Target, acylphosphatase from Secundilactobacillus paracollinoides: MASQLISVVGRVQGVGFRWSTKRMADELNVTGWVKNERDGTVSVLAQADSETLATFVAGLKRSPSPYAVVDAVHVKPITAPVWHEFNITN

Starting binder, a nanobody: QVKLEESGGGLVQAGGSLRLSCAASGSTSSIAFVGWFRQAPGKEREFVADIIVGFGITYYADSVKGRFTIYRDNYKNTVYLQMNSLKPEDTAVYYCNAIDSVTLIYYWGQGTQVTVSS

The two are predicted to dock like this:
Amino acid sequence: MASQLISVVGRVQGVGFRWSTKRMADELNVTGWVKNERDGTVSVLAQADSETLATFVAGLKRSPSPYAVVDAVHVKPITAPVWHEFNITN
Amino acid sequence: QVKLEESGGGLVQAGGSLRLSCAASGSTSSIAFVGWFRQAPGKEREFVADIIVGFGITYYADSVKGRFTIYRDNYKNTVYLQMNSLKPEDTAVYYCNAIDSVTLIYYWGQGTQVTVSS
Repeated sequence: MASQLISVVGRVQGVGFRWSTKRMADELNVTGWVKNERDGTVSVLAQADSETLATFVAGLKRSPSPYAVVDAVHVKPITAPVWHEFNITN
Repeated sequence: QVKLEESGGGLVQAGGSLRLSCAASGSTSSIAFVGWFRQAPGKEREFVADIIVGFGITYYADSVKGRFTIYRDNYKNTVYLQMNSLKPEDTAVYYCNAIDSVTLIYYWGQGTQVTVSS
């Protein structure tokens, strides 16, 4: 079990990105949350084993939404409380 | 380094079928997604189908759902795209694409032409 804070840069707000991220997270059994940021980026807290997290991050860069354009993904390992589901937050 | 080699393209009549292959070679242990994109003349490249390696989870563009199936043969390190009920609008160059989950580097094949005649 590891926790990562992920920042997604691109045309990623208003394009179904958070919904598609939740769908992929649920399918991979990733827990945490996804949130739009005021600067136009999307932030993700993701918790899973290291291999699953690497797959999840690759999925974010590949874009879970056909309407989004992902320019960059930045990952930071963190310590965080345990989440038991994956939530969309505002 | 990863090399992707597509095969299986060709000319087929509308309503027909083709199976594309994407064989991966080199340092493939971290390849997480393998999928297909296509580009018709005068159009932008568009997503067709994707598979998450090891999980077997698949994604499809709406335009191909129910007609195309993506699947993987682990022994041959090869991803297939079975294309049924082909339409002239499916005519395009089909590209295999993969992403490495460790480096986040994309790899592209050279493309294979699919032509569907009416």

The site is mostly helical. One stretch of the target supplies Arg23, Met24, Glu27 and Leu28. Another runs from Glu51, through the uncharged Ala54, Thr55, Val57, Ala58 and Gly59, to Lys61 and Arg62. Residues are numbered sequentially along each chain, not by an antibody scheme. Every structure and every effect on binding described here comes from computation, not experiment.

Each trial edits the baseline, the best design so far.

## Trial 1: Position 101

What happens when binder Ser101, in CDR3, changes to Phe? The result is a large predicted loss. Serine rests against target Ala54, whereas the variant cannot be placed reliably on the target. The ring may be too bulky here, and the starting design remains the baseline.

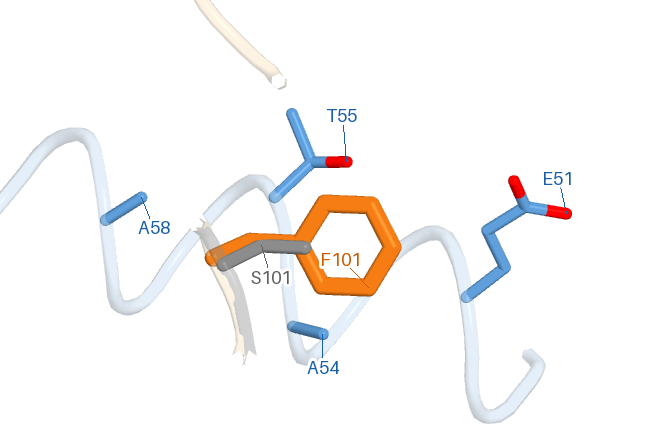
Ser101 to Phe near target Glu51, Ala54, Thr55 and Ala58, with the old side chain gray, the new one orange and target residues blue. The close-ups each come from a single predicted structure, whose polar contacts are dashed; the text goes by what most predictions agree on, which may be fewer bonds.

## Trial 2: Position 97

How does binder Asn97 to Gln, in CDR3, fare? It is predicted to impair binding severely. Asparagine hydrogen-bonds to target Arg62, while glutamine holds no lasting contact. Binder Ile99 also shifts from target Ala58 and Lys61 to Arg62, and binder Leu104 loses its backbone hydrogen bond to Lys61. The extra methylene probably misplaces the amide. Asn97 stays.

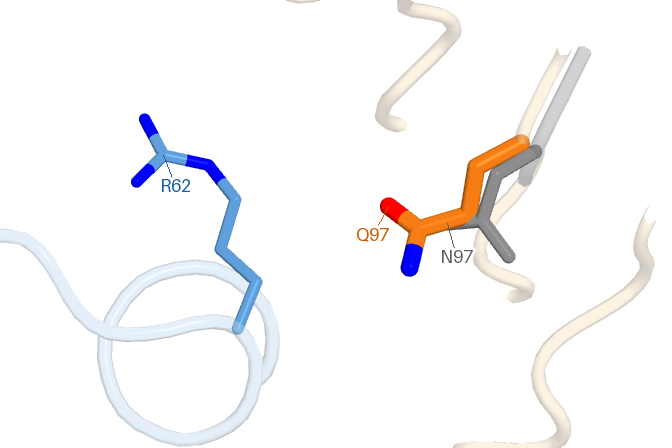
Asn97 to Gln beside target Arg62.

## Trial 3: Positions 59 and 101

What follows from pairing binder Tyr59 to His, in CDR2, with Ser101 to Lys? The pair gives a predicted gain and enters the baseline. His59 keeps the hydrogen bond to target Glu27 and adds packing against it. Lys101 still touches target Ala54, reaches Thr55 and forms a salt bridge with Glu51, although binder Asn97 loses its backbone hydrogen bond to target Arg62. Lysine's flexible stem and positive tip seem suited to this spot, but neither edit can be credited alone.

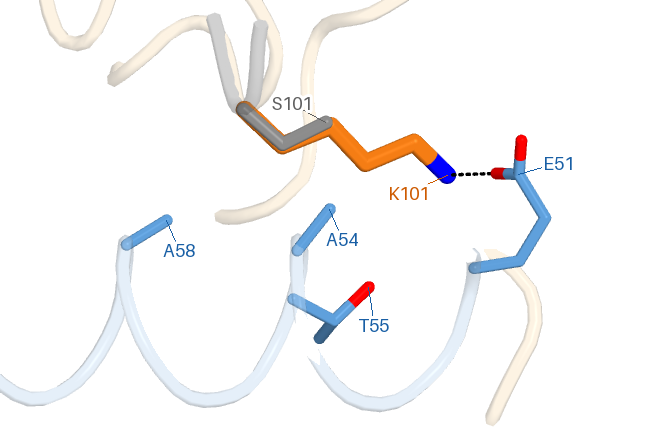
Ser101 to Lys with target Glu51, Ala54, Thr55 and Ala58.

## Trial 4: Position 33

What does binder Phe33 to Thr do in CDR1? It brings a large predicted loss and is dropped. The phenyl ring spans target Thr55, Ala58, Gly59 and Arg62; with threonine, no dependable binding arrangement emerges. A short side chain probably cannot cover that surface.

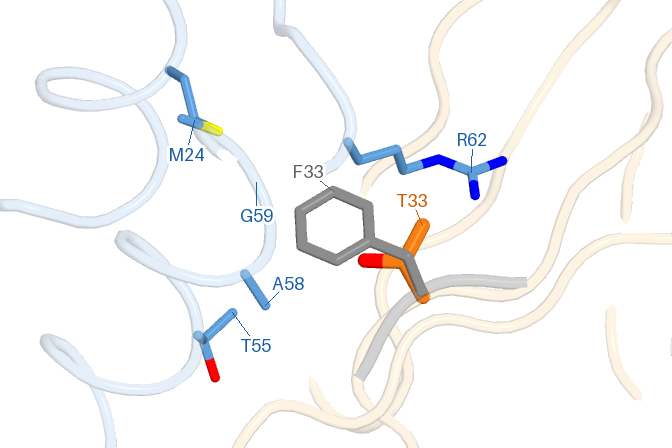
Phe33 to Thr, laid onto the earlier design's pose, with target Met24, Thr55, Ala58, Gly59 and Arg62.

## Trial 5: Positions 33 and 55

What about binder Phe33 to Tyr with Phe55 to Leu, in CDR2? Together they are predicted to impair binding greatly, so both phenylalanines stay. In the baseline, Phe55 lies against target Leu28 and Thr55, but the variant's placement is uncertain. A poorly accommodated hydroxyl at 33 or reduced coverage at 55 could be responsible.

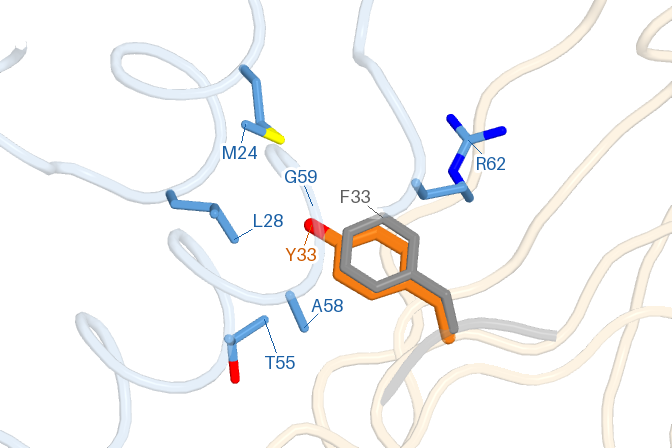
Phe33 to Tyr among target Met24, Leu28, Thr55, Ala58, Gly59 and Arg62.

## Trial 6: Positions 34 and 59

How does the binder respond to Val34 to Trp, in CDR1, plus His59 to Trp? The predicted loss is large, and neither is kept. Val34 grazes target Arg62, while Trp34 has no stable target contact. Trp59 gives up the hydrogen bond to target Glu27 and leans on Met24. Binder Phe37 gains contact with target Arg62, and binder Lys101 leaves target Thr55. The missing hydrogen bond may matter, as may crowding at 34.

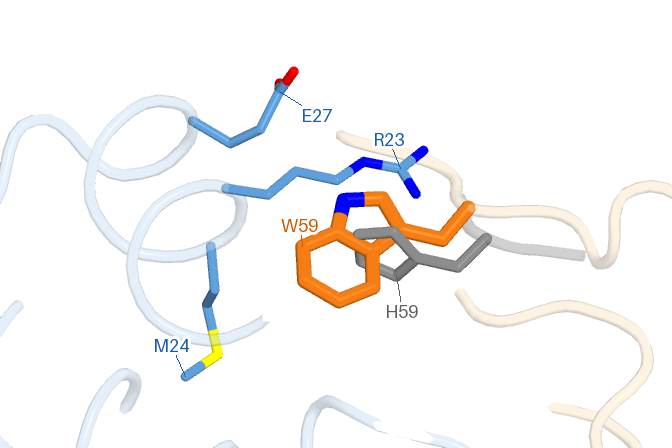
His59 to Trp near target Arg23, Met24 and Glu27.

## Trial 7: Positions 55 and 101

What comes of binder Phe55 to Gly with Lys101 to Asn? A large predicted loss leaves the baseline unchanged. The variant has no trustworthy modelled position. Glycine lacks a side chain to cover target Leu28 and Thr55, and asparagine cannot form the salt bridge to target Glu51, so either edit could contribute.

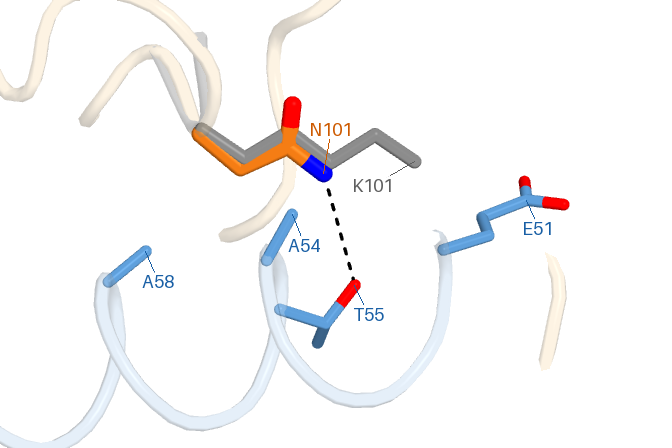
Lys101 to Asn with target Glu51, Ala54, Thr55 and Ala58.

## Trial 8: Positions 35 and 104

How do binder Gly35 to Val, in CDR1, and Leu104 to Tyr, in CDR3, fare? They are predicted to impair binding sharply and are discarded. Gly35 sits just within reach of target Arg62, while Leu104 contacts target Val57 and Ala58 and makes a backbone hydrogen bond to Lys61. Both replacements add bulk that might obstruct the fit, but the variant's placement is too uncertain to tell.

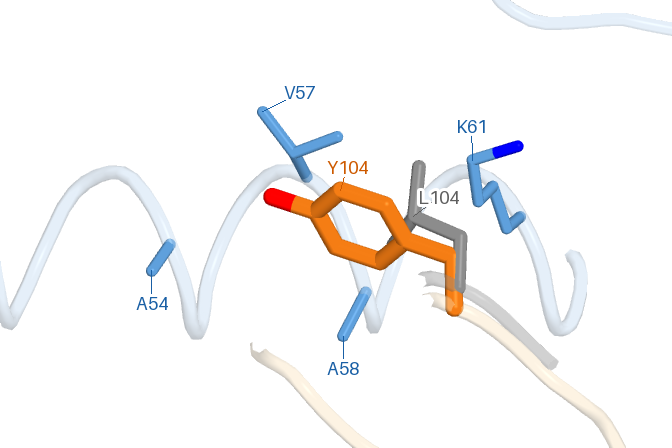
Leu104 to Tyr near target Ala54, Val57, Ala58 and Lys61.

## Trial 9: Position 101

What is the effect of binder Lys101 to Pro? It is a large predicted loss, so lysine stays. Proline retains contact with target Ala54 but loses Thr55 and the Glu51 salt bridge, while binder Leu104 gains packing on target Lys61. This suggests that lysine's charge and reach matter, though proline may also distort the loop.

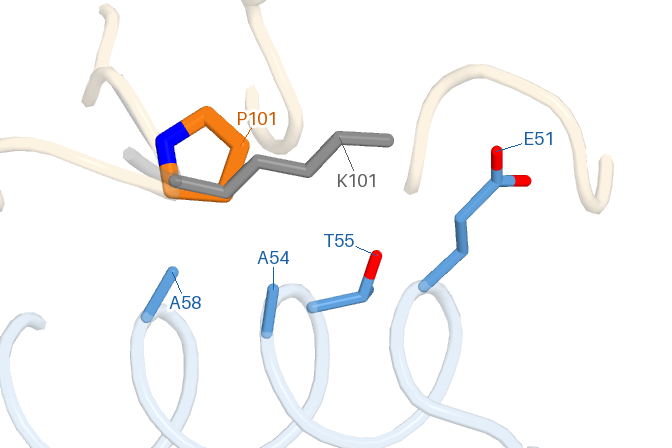
Lys101 to Pro with target Glu51, Ala54, Thr55 and Ala58.

## Trial 10: Position 97

What happens with binder Asn97 to Asp? The edit is predicted to improve binding and joins the baseline. The hydrogen bond to target Arg62 becomes a salt bridge, although binder Tyr106 loses its packing and hydrogen bond with target Lys61. Unlike glutamine, aspartate preserves asparagine's length, which probably puts its negative charge where the arginine can use it.

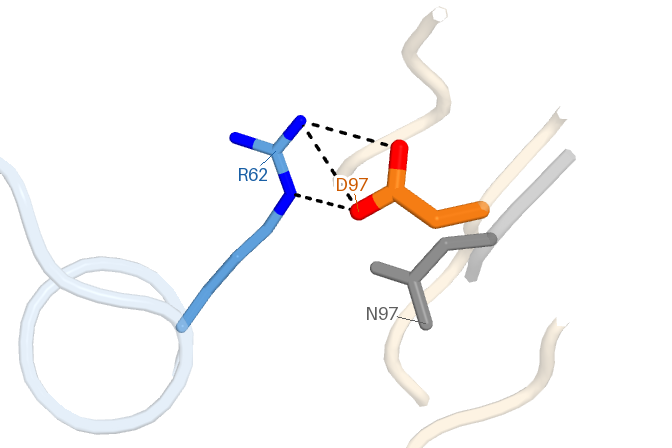
Asn97 to Asp beside target Arg62.

## Trial 11: Positions 100 and 106

What do binder Asp100 to Ser and Tyr106 to Glu, both in CDR3, do together? They yield a predicted gain, and both are carried forward. Asp100 has no lasting target contact, and Ser100 only brushes target Ala58. Tyr106 rests on target Arg62, which Glu106 merely skims. These contacts do not explain the result, though moving negative charge toward Arg62 might help.

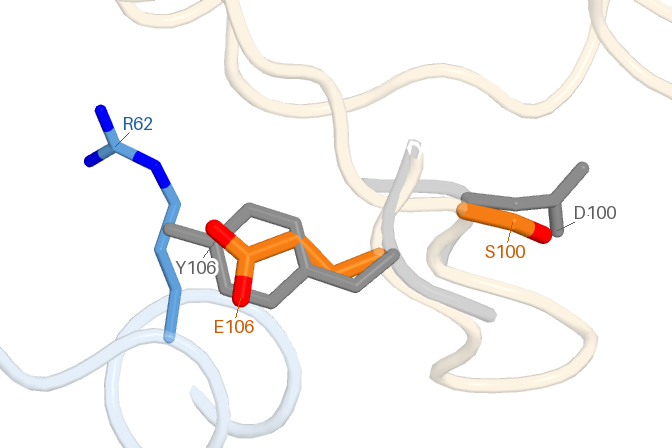
Tyr106 to Glu and Asp100 to Ser, with target Arg62.

## Trial 12: Positions 59 and 102

How about binder His59 to Tyr with Val102 to Glu, in CDR3? A large predicted loss rules out the pair. Position 59 transfers its hydrogen bond and packing from target Glu27 to Arg23, while neither residue at 102 holds a target contact. Leaving Glu27 may be costly, but an indirect effect of the new charge is also possible.

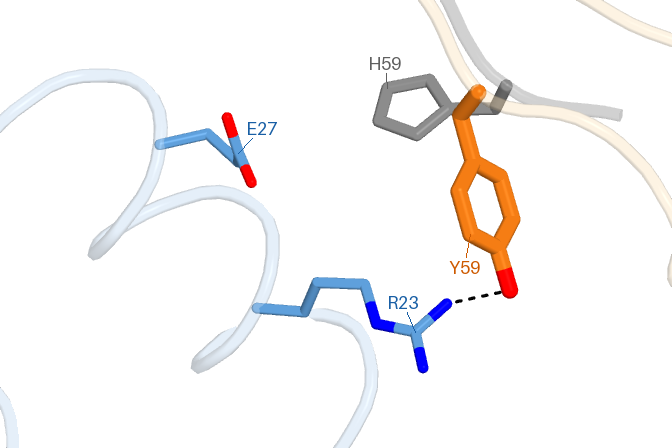
His59 to Tyr near target Arg23 and Glu27.

## Trial 13: Position 104

What does binder Leu104 to His do? It is predicted to impair binding heavily, and leucine remains. Both side chains contact target Val57 and Ala58, but binder Phe33 loses a contact it has with target Met24 in the baseline. Polar histidine is probably a poorer partner for two nonpolar residues.

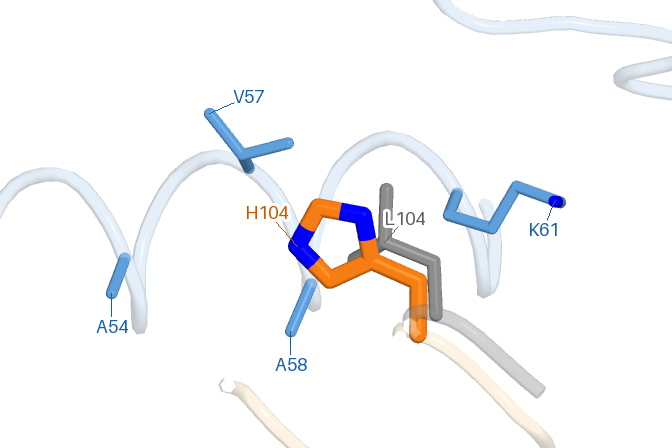
Leu104 to His near target Ala54, Val57, Ala58 and Lys61.

## Trial 14: Positions 104 and 106

Where do binder Leu104 to Phe and Glu106 to Asp lead? They give a predicted loss, and the baseline stands. Phe104 still meets target Val57 and Ala58, and Asp106, like glutamate, only skims Arg62. Binder Phe33 again loses target Met24. A ring at 104 may shift the binder, though this trial cannot separate the edits.

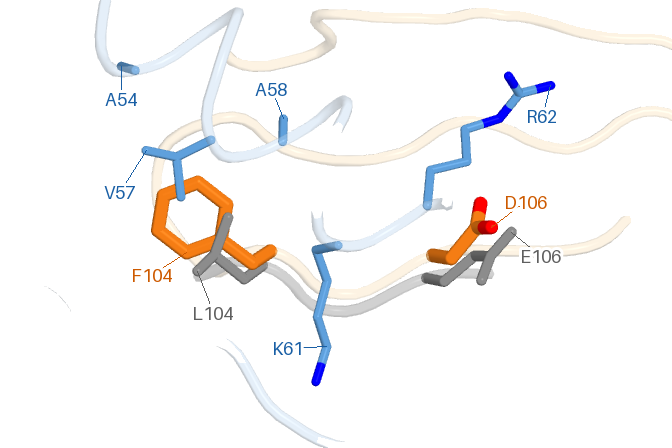
Leu104 to Phe and Glu106 to Asp, with target Ala54, Val57, Ala58, Lys61 and Arg62.

## Trial 15: Positions 59 and 101

What if binder His59 to Tyr and Lys101 to Ser restore two starting residues? The predicted loss is large, so neither is kept. Tyr59 hydrogen-bonds to target Glu27 without histidine's packing, and Ser101 touches target Ala54 without bridging to Glu51. This agrees with trial 3, again for the pair as a whole.

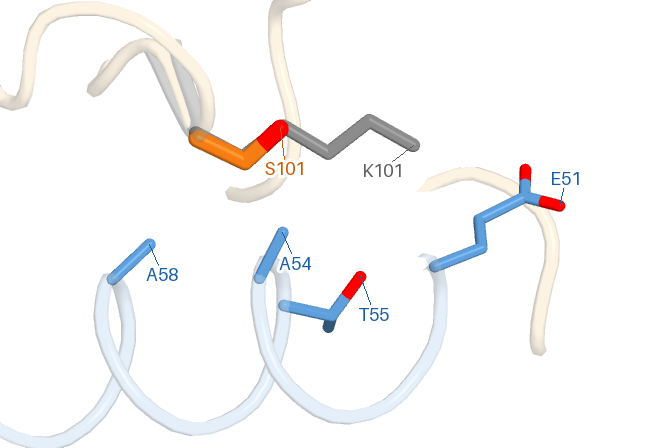
Lys101 to Ser with target Glu51, Ala54, Thr55 and Ala58.

## Trial 16: Position 57

How does binder Ile57 to Val, in CDR2, fare? Predicted binding is essentially unchanged, and the baseline keeps isoleucine. Both residues lie against target Glu27, suggesting that the extra carbon contributes little.

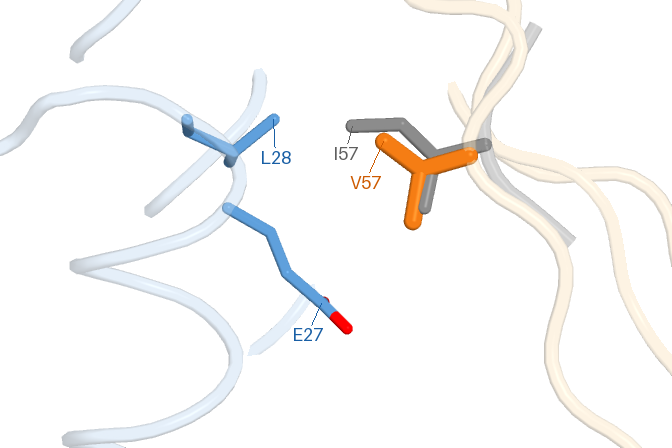
Ile57 to Val beside target Glu27 and Leu28.

## Trial 17: Position 52

What follows from binder Ile52 to Glu, in CDR2? It produces a large predicted loss and is set aside. Glutamate keeps the contact with target Leu28 and, along with binder Lys101, gains one with Thr55. However, binder Phe33 loses target Met24, and binder Phe55 loses target Thr55. A charge among these nonpolar side chains may disrupt their packing.

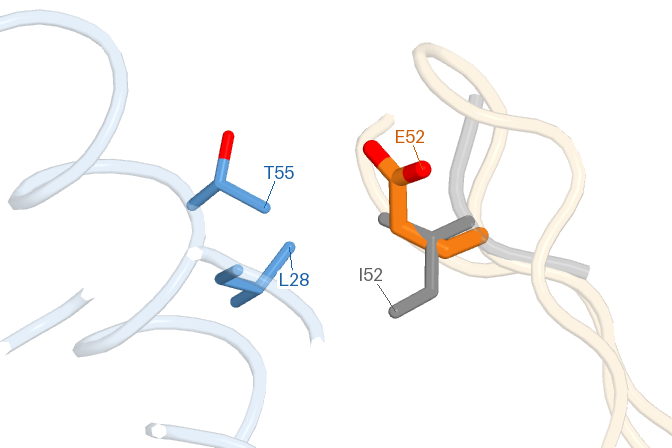
Ile52 to Glu near target Leu28 and Thr55.

## What this target wants

The best design comes from trial 11. It carries Tyr59 to His, Asn97 to Asp, Asp100 to Ser, Ser101 to Lys and Tyr106 to Glu, for a large predicted gain over the start and a confidently modelled interface.

Its sequence: QVKLEESGGGLVQAGGSLRLSCAASGSTSSIAFVGWFRQAPGKEREFVADIIVGFGITHYADSVKGRFTIYRDNYKNTVYLQMNSLKPEDTAVYYCDAISKVTLIEYWGQGTQVTVSS

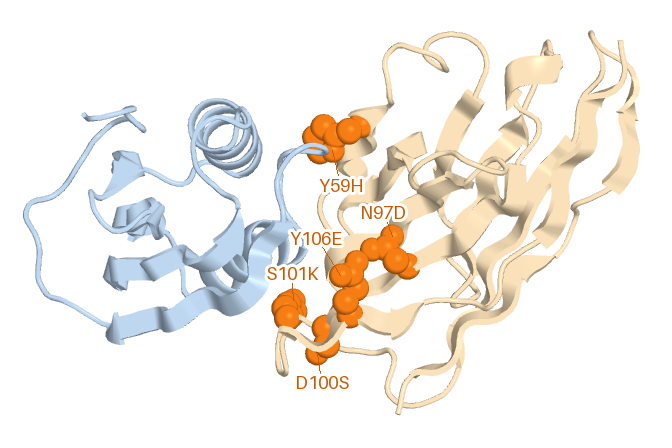
The final complex, with the target pale blue, the binder pale orange and side chains that differ from the start as orange spheres.

The predictions favor nonpolar coverage of the helices: binder Phe33 over target Met24, Thr55, Gly59 and Arg62, binder Ile52 and Phe55 on target Leu28, and binder Leu104 on target Val57 and Ala58. Binder Ile99, never edited, adds packing, and position 57 accepts Ile or Val.

Around that surface they favor matched polar partners. Target Arg62 pairs with binder Asp50 and Asp97, the only edit to give a predicted gain alone. Binder Lys101 bridges to target Glu51 and binder His59 hydrogen-bonds to target Glu27. Binder Ser100 and Glu106 are favored jointly, for unclear reasons.

The predictions argue against shrinking binder Phe33 to threonine, lengthening 97 to glutamine, putting an acid at 52, or placing Phe or Pro at 101. Rings at 104 also look unfavorable, though only histidine is tested alone.